The starting design is a helical minibinder of 95 residues that lays its second and third helices across a largely helical surface of its target, the protein with UniProt accession A7UA95.

Target sequence, possibly one domain of the protein: ASLSLLSISDLVPDLQFIFFWMSNAIEILYFIQQKSPAYMQTIELMDDKAGSKESLLSATISANEEAMTILEEVIMYTFQQCVYYITKTLYVVLPGLLDCNPFGTEPSSEQCRRAAGVCVCAVCVMPEAVRRVVSVFQTTSDLLQQYQVHSEIQSQMFAYLFFFTNVSLFNQLIDKGPARGWFQRSRVLQIQASVKILLDWAKGAGHNHLAQKFFAKFCSTVTILASPPQQLSQMSWKALCAEHPSLKPVQLHRILTQYQLMAELGPLPIWQPSSEDEAYIYRTVDLLESFENH

Starting binder: SLRKRAEELIRKAQELLEKVEELIREAEEKGAPEEVEELLKEAEELAQAAKFLARLALIALERGDPELARLLLEAAKILLDRAEELIKEAERLLE

The predicted pose of the binder on its target:
Amino acid sequence: ASLSLLSISDLVPDLQFIFFWMSNAIEILYFIQQKSPAYMQTIELMDDKAGSKESLLSATISANEEAMTILEEVIMYTFQQCVYYITKTLYVVLPGLLDCNPFGTEPSSEQCRRAAGVCVCAVCVMPEAVRRVVSVFQTTSDLLQQYQVHSEIQSQMFAYLFFFTNVSLFNQLIDKGPARGWFQRSRVLQIQASVKILLDWAKGAGHNHLAQKFFAKFCSTVTILASPPQQLSQMSWKALCAEHPSLKPVQLHRILTQYQLMAELGPLPIWQPSSEDEAYIYRTVDLLESFENH
Amino acid sequence: SLRKRAEELIRKAQELLEKVEELIREAEEKGAPEEVEELLKEAEELAQAAKFLARLALIALERGDPELARLLLEAAKILLDRAEELIKEAERLLE
């Protein structure tokens, strides 16, 4: 009964509690770190007549380190819980980016049309599938800011979300693309426009560098597939590898094969893989990416 | 049960905070060295943090997350035990 209702808004109450615990654990960890040096200096200046000074210092250091270790475990546990809930939602909504048409979008409701009369917002004119994905990222950003989560943890979370998006979309495209017609020129251009909306969100939110790093494989794939034949046919295999380092040789080969089929191109001598890459391509079935990041 | 542990830690934290307040007054009356006041201030802060962590653990239990509650209570106990040690040292220095 709940499978059809998996949306980020349904998970907000649970995420709020998880961010609450994370934020407080960080604050207490910081408190312990700030107090220890000053207290230890006070103990070091004490007269050690009773011989208790070394025992008090050792006990303080040990207790602080043990407490900080446990608080770090709480932070990691809550981080993993946030990622789990967010990525379950993201997994459900991401495939819609591959099927939507961002070029033909109109405001979808009378309420949205009335609001557009006052001002035009990107959410109101955005395809529903793109809006669902952007909403996951935006809601995550809003919650992180609401609970004042440390910026390094925010960056780690968005790095993982872009990585997850990258793997999910790339694998879906490679696995289902031929049967679903996603390699057809008009579809690729639609996918490119949808991806641009997400990338524009990332830039506006201050996460462009994370998107460039962790969403690179899917973006490279779409860039290649969207390229005009006149431009792409002039790029050698070596040049394509250098321009798209996020793509494994077997992945680039498959993408170019699909491009040739859809653009009705015959084999191009300049796209012939190097001898080393060709040997790798023949010996591997390793097209898909793992969701595990070491 | 984890709920019993949380409630026991909260009660003990409240008892230690009351004792810290009493000892601060005693230290002021006796003109105790600055070291005693520093011990008591640290103990107060640790006991307050422990109490807060134990209350967070109760919320985690109400939400059905006993693993999070266990971690929070482990941290709370360490801080509270440390606060108690500091209080005992402050008492020894006031005698």
């Amino acid at each position: 009964a709940s499978l059809s209702l998996l949306s980020i808004s349904d998970l907000v109450p649970d995420l709020q509690f998880i961010f609450f615990w994370m934020s407080n654990a960080i604050e207490i960890l910081y408190f312990i770190q700030q107090k220890s040096p000053a207290y230890m200096q006070t103990i070091e200046l004490m007269d050690d007549k009773a011989g208790s000074k070394e025992s008090l210092l050792s006990a303080t250091i040990s207790a602080n380190e043990e407490a900080m270790t446990i608080l770090e475990e709480v932070i990691m546990y809550t981080f993993q819980q946030c990622v789990y809930y967010i990525t379950k939602t993201l997994y459900v909504v991401l495939p819609g980016l591959l099927d939507c048409n961002p070029f033909g979008t109109e405001p979808s409701s009378e309420q949205c049309r009335r609001a557009a009369g006052v001002c035009v917002c990107a959410v109101c004119v955005m395809p529903e599938a793109v809006r669902r994905v952007v909403s996951v990222f935006q809601t995550t950003s809003d919650l992180l800011q609401q609970y004042q989560v440390h910026s390094e943890i925010q960056s780690q979370m968005f790095a993982y979300l872009f990585f997850f998006t990258n793997v999910s979309l790339f694998n879906q495209l490679i696995d289902k693309g031929p049967a679903r017609g996603w390699f057809q020129r008009s579809r690729v251009l639609q996918i490119q426009a949808s991806v641009k909306i997400l990338l524009d969100w990332a830039k506006g939110a201050g996460h462009n560098h994370l998107a460039q790093k962790f969403f690179a494989k899917f973006c490279s794939t779409v860039t290649i597939l969207a390229s005009p034949p006149q431009q792409l046919s002039q790029m050698s295999w070596k040049a394509l590898c250098a321009e798209h380092p996020s793509l494994k040789p077997v992945q680039l080969h498959r993408i170019l094969t699909q491009y040739q089929l859809m653009a009705e191109l015959g084999p191009l001598p300049i796209w012939q893989p190097s001898s080393e890459d060709e040997a790798y391509i023949y010996r591997t079935v390793d097209l898909l990416e793992s969701f595990e990041n070491h | 049960s984890l709920r019993k542990r949380a409630e026991e830690l909260i009660r003990k934290a409240q008892e230690l905070l009351e004792k810290v307040e009493e000892l601060i007054r005693e230290a002021e009356e006796k003109g105790a060295p600055e070291e005693v006041e520093e011990l008591l201030k640290e103990a107060e802060e640790l006991a307050q943090a422990a109490k807060f962590l134990a209350r967070l653990a109760l919320i985690a239990l109400e939400r059905g997350d006993p693993e999070l509650a266990r971690l929070l209570l482990e941290a709370a106990k360490i801080l509270l035990d440390r606060a108690e040690e500091l209080i005992k040292e402050a008492e020894r220095l006031l005698e």

At one end of the interface, binder L56, I59, A60 and L68 gather around target W21. In the middle, binder F52 and L53 meet target N24 and I28, while helix 3 covers target I70 and V74. At the other end, binder E35, E38 and L39 reach target M46, T42 and Y39.

Every structure and binding effect described here is computed, and none is measured. Each step alters the parent sequence, meaning the best design up to that point.

## Step 1: R63K/R92M

Does R63K/R92M make a better or a worse binder?

Result: Neither; predicted binding stays comparable. In helix 2, lysine keeps R63's contacts with target F17 and W21 but loses the salt bridge to D14. Binder R92 only grazes the target, and methionine finds no lasting partner there. The salt bridge appears dispensable in this setting, and neither change is kept.

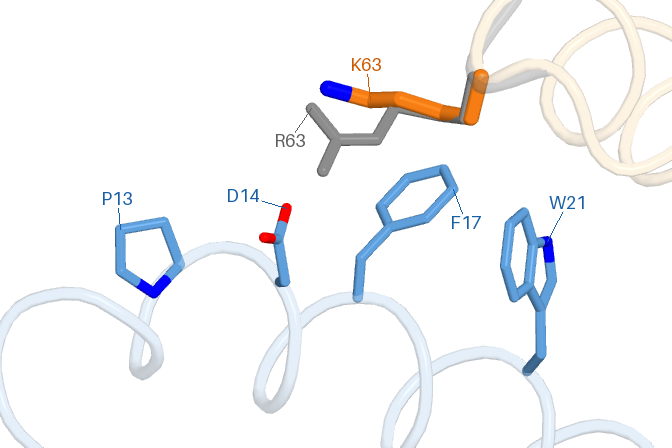
R63K, with the old side chain in gray, the new one in orange, and target P13, D14, F17 and W21 in blue. Dashes in these pictures mark polar contacts in a single prediction; the description keeps to bonds found in a majority of the models.

## Step 2: R82L/E89R

How does R82L/E89R alter the interaction with the target?

Result: The modelled interaction is enhanced. In helix 3, L82 gives up arginine's hydrogen bonds to target T60 and the target L56 backbone, but still rests on T60 and A63. Binder R89 touches target M46 and L56 and hydrogen-bonds to S52, which glutamate only brushed. Leucine may suit the small threonine and alanine patch better than a long charged chain, though the two effects cannot be separated. Both changes are carried forward.

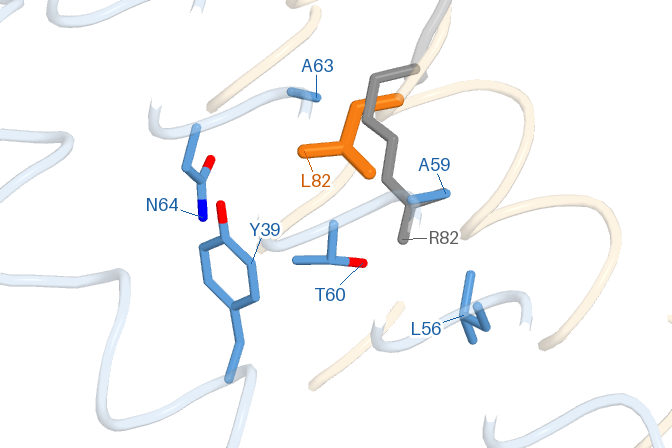
R82L beside target L56, A59, T60 and A63.

## Step 3: F52W/R89E

What does F52W/R89E do to binding?

Result: It greatly boosts predicted binding. In helix 2, W52 keeps phenylalanine's contact with target N24, adds a hydrogen bond to it and reaches I28. The restored binder E89 holds the same partners as arginine, so those contacts need no positive charge. Binder L39 and E42 also engage target T42. The larger ring with its NH donor plausibly helps, but the gain belongs to the pair, and both enter the parent sequence.

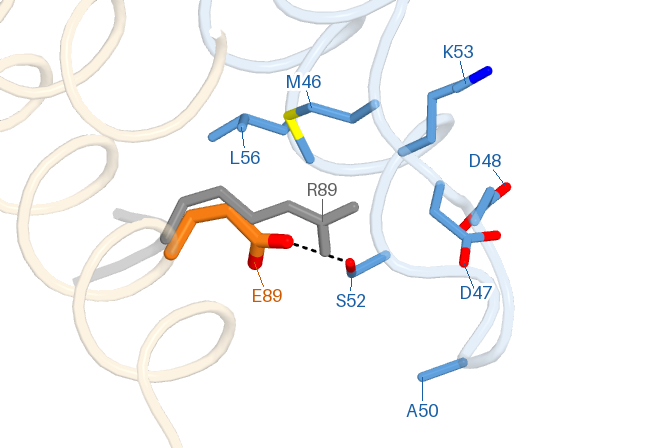
R89E near target M46, S52, K53 and L56.

## Step 4: W52Y

Is the binder better or worse with W52Y?

Result: Neither; it is predicted to be comparable. Tyrosine reproduces the hydrogen bond to target N24 and the packing against N24 and I28. Either polar aromatic side chain seems able to fill this role. W52 stays.

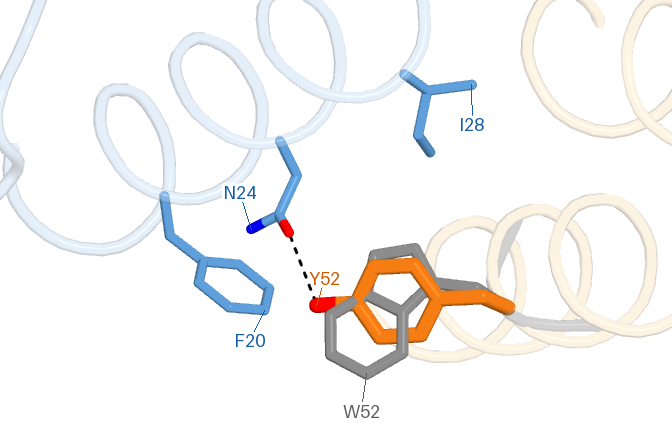
W52Y with target F20, N24 and I28.

## Step 5: W52F/I59W

How does the interaction respond to W52F/I59W?

Result: The computed interaction is essentially unaltered. F52 still lies against target N24 and I28, but its ring cannot supply the hydrogen bond. Further along helix 2, W59 retains target F20 and W21 while losing F17. The effects may both be small, or they may cancel. The parent sequence stands.

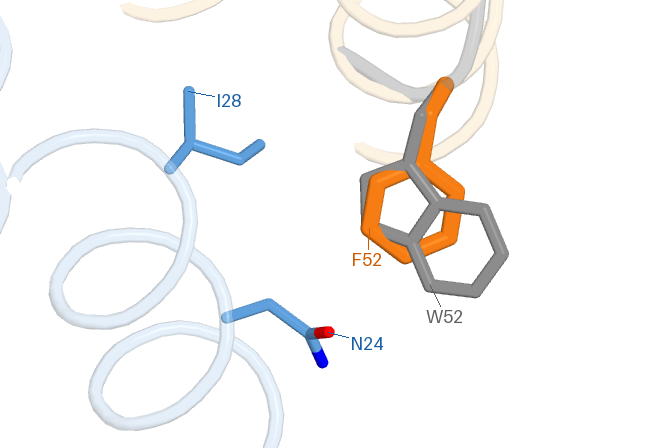
W52F beside target N24 and I28.

## Step 6: L56I

How does the binder change L56I affect binding?

Result: It strengthens predicted binding. Like leucine, isoleucine sits against target F20, W21 and N24, and a backbone hydrogen bond to W21 appears. Target F20 also trades its contact with binder I59 for one with W52. Branching closer to the backbone may improve the fit against this aromatic patch. The hydrogen bond is a doubtful explanation, since leucine makes it in the starting design. I56 is kept.

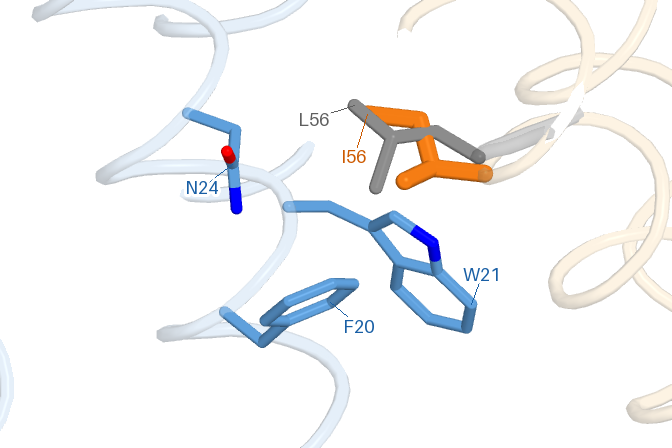
L56I against target F20, W21 and N24.

## Step 7: W52F/I56L/E85L

Would you expect a better or a worse binder from W52F/I56L/E85L?

Result: A slightly worse binder is predicted. F52 gains target I28 but loses F20 and the hydrogen bond to N24, while binder L56 no longer touches N24. In helix 3, L85 settles onto target L56, which glutamate hardly reached. Looser contact around target N24 may outweigh that addition. All three changes are dropped.

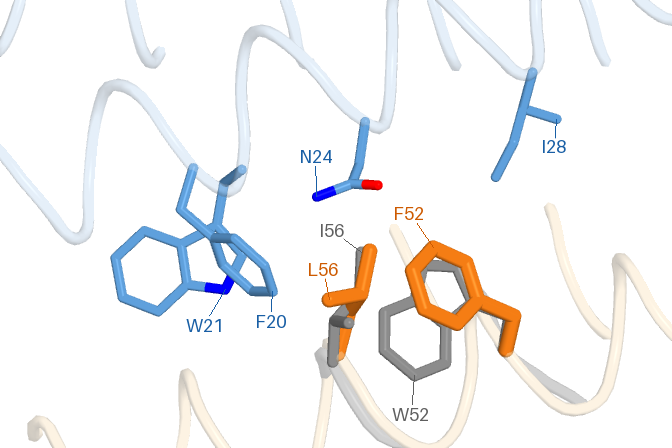
I56L and W52F with target F20, W21, N24 and I28.

## Step 8: E42Y

What effect does E42Y have on the interaction?

Result: It leaves the modelled interaction about the same. This helix 2 position keeps target Y39 but exchanges its packing and hydrogen bond with T42 for contact with T60. Binder L39 shifts to target I43, and binder L46 to target F31. This looks like an even trade of partners, and the parent sequence retains E42.

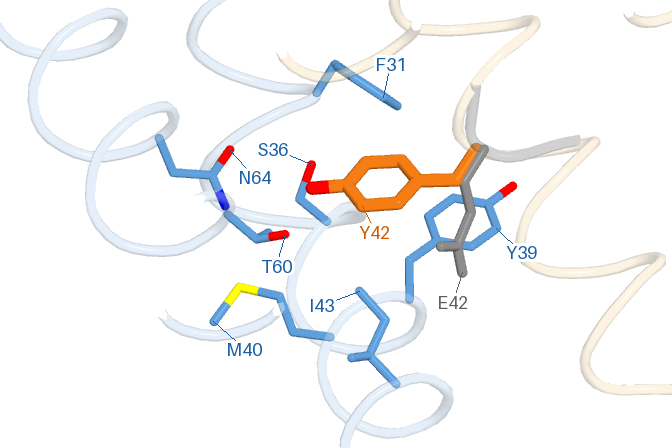
E42Y among target F31, Y39, I43, T60 and N64.

## Step 9: W52F/I56M

How does binding change with W52F/I56M?

Result: Predicted binding stays roughly as it is. Flexible, hydrophobic M56 preserves isoleucine's contacts with target F20, W21 and N24. F52 stays against F20 and N24 without the hydrogen bond, which suggests that this bond is not essential when the surrounding packing holds. Neither change is adopted.

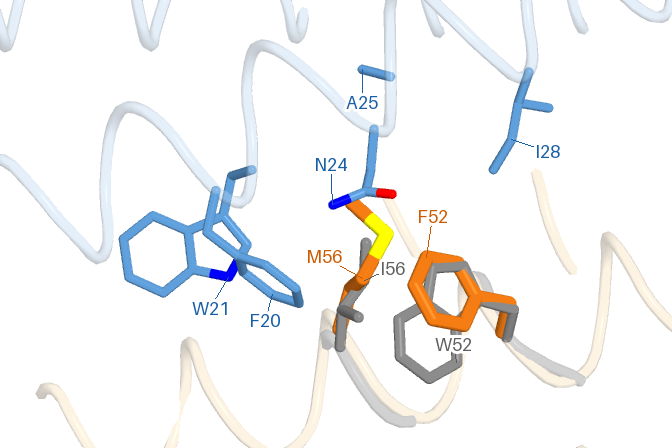
I56M and W52F near target F20, W21, N24, A25 and I28.

## Step 10: A60Y

Does A60Y turn the parent sequence into a better or a worse binder?

Result: A worse binder, by prediction. Alanine sits against target W21 near the end of helix 2. Tyrosine reaches F17 as well, but binder W52 and I56 both lose target F20, and W52 loses its hydrogen bond to N24. Binder E74 also comes close to the similarly charged target E66. The bulky ring probably displaces neighbouring packing, and A60 remains.

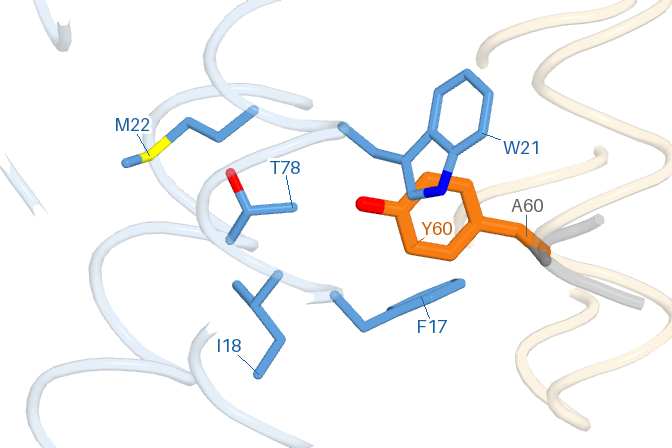
A60Y beside target F17, I18, W21, M22 and T78.

## Step 11: W52F/I56L/E85Y

In what way does W52F/I56L/E85Y alter the interaction?

Result: The computed interaction is slightly diminished. Y85 lies against target L56 and A59, but F52 loses target F20 and the N24 hydrogen bond, and binder L56 loses N24. Binder E42 also parts from target T42. The resemblance to step 7 points to the shared W52F/I56L pair as the likely cost. The parent sequence is unchanged.

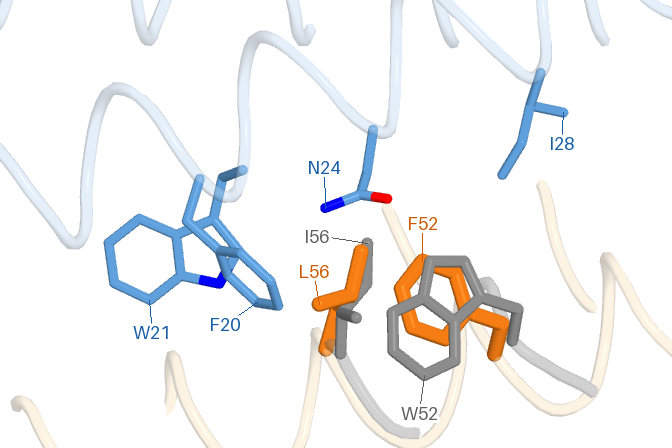
I56L and W52F facing target F20, W21, N24 and I28.

## Step 12: E42Y/E85L

Briefly, what happens to binding with E42Y/E85L?

Result: Predicted binding gets a slight boost. Y42 again leaves target T42 to lie against Y39 and T60, and this time it hydrogen-bonds to N64. L85 adds a nonpolar contact with target L56. Since E42Y alone makes little difference, the benefit may come from the leucine or from the two acting together. Both changes are carried forward.

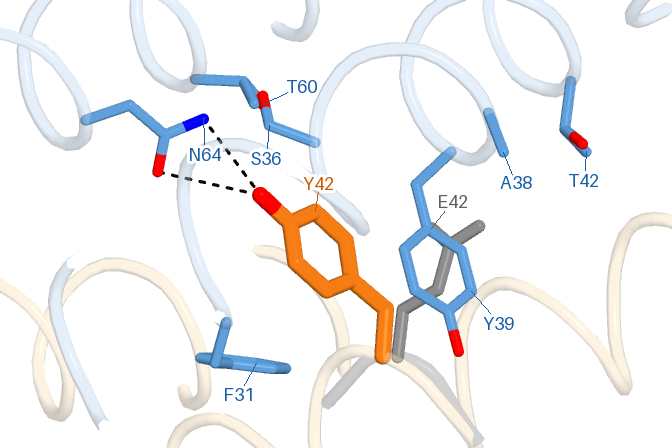
E42Y with target Y39, T42, T60 and N64.

## Step 13: E67M/R92W

Is the E67M/R92W variant a better or a worse binder?

Result: Neither; its expected binding is comparable. Early in helix 3, M67 keeps contact with target Y77 and removes a negative charge near target E73. At the helix's far end, W92 swaps a hydrogen bond to target S52 for contacts with D48 and K53. Elsewhere, binder Y42 loses target T60 and gains K35. These exchanges bring no clear advantage, and neither change is kept.

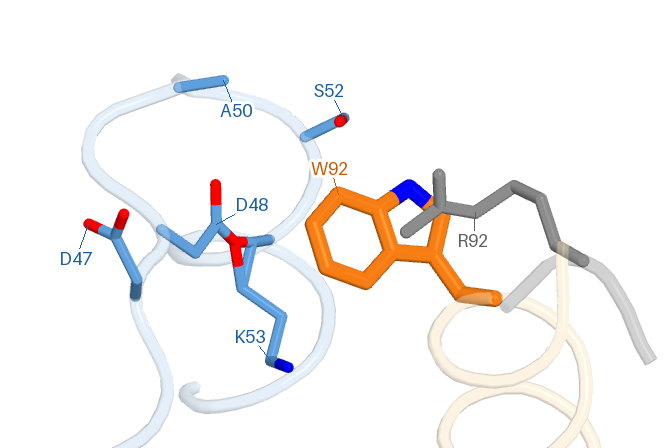
R92W near target D48, A50, S52 and K53.

## Step 14: E67W

How is the interaction affected by E67W?

Result: It is predicted to be largely unaltered. Tryptophan also rests on target Y77 and removes the charge beside E73, while binder R92 loses its hydrogen bond to target S52. Together with step 13, this suggests that the repulsion costs little. E67 stays.

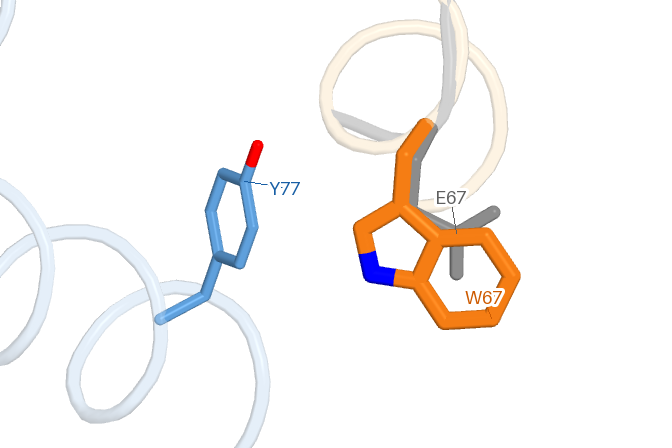
E67W beside target Y77.

## What this target wants

The best design comes from step 12. It carries E42Y/F52W/L56I/R82L/E85L and is predicted to bind far better than the starting design, with a confidently modelled interface.

Final binder: SLRKRAEELIRKAQELLEKVEELIREAEEKGAPEEVEELLKYAEELAQAAKWLARIALIALERGDPELARLLLEAAKILLDLAELLIKEAERLLE

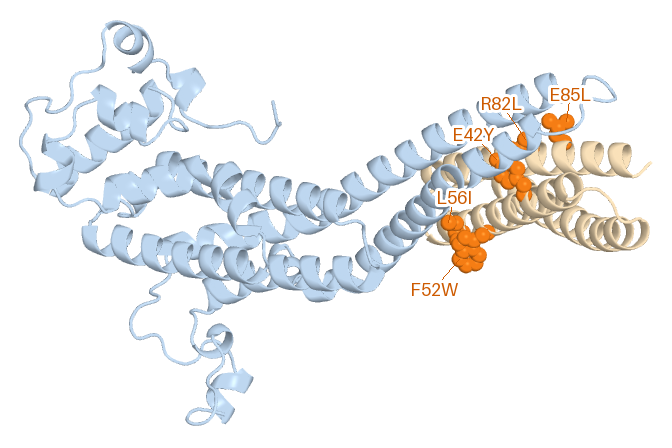
The final complex, with the target in pale blue, the binder in pale orange and the side chains that differ from the start as orange spheres.

The predictions favor close hydrophobic packing of helix 2 against target F17, F20, W21 and N24. Binder position 52 suits an aromatic ring, with tryptophan and tyrosine both able to hydrogen-bond to target N24, although phenylalanine is tolerated in some combinations. Position 56 favors isoleucine over leucine, and methionine is comparable when paired with F52. Position 60 does better with a small alanine against target W21.

Along helix 3, the favored designs keep the nonpolar cover over target I70 and V74, and place leucines at 82 and 85 against target T60, A63 and L56. Tyrosine at binder position 42 fits beside target Y39, and either glutamate or arginine at 89 can reach target S52. These preferences are less certain, because the gains come from paired changes.

The predictions argue against a bulky ring at binder position 60 and against combining F52 with L56. They show no clear reward for the larger hydrophobic side chain tried at 59, or for replacing the charges at 67 and 92 with hydrophobic groups.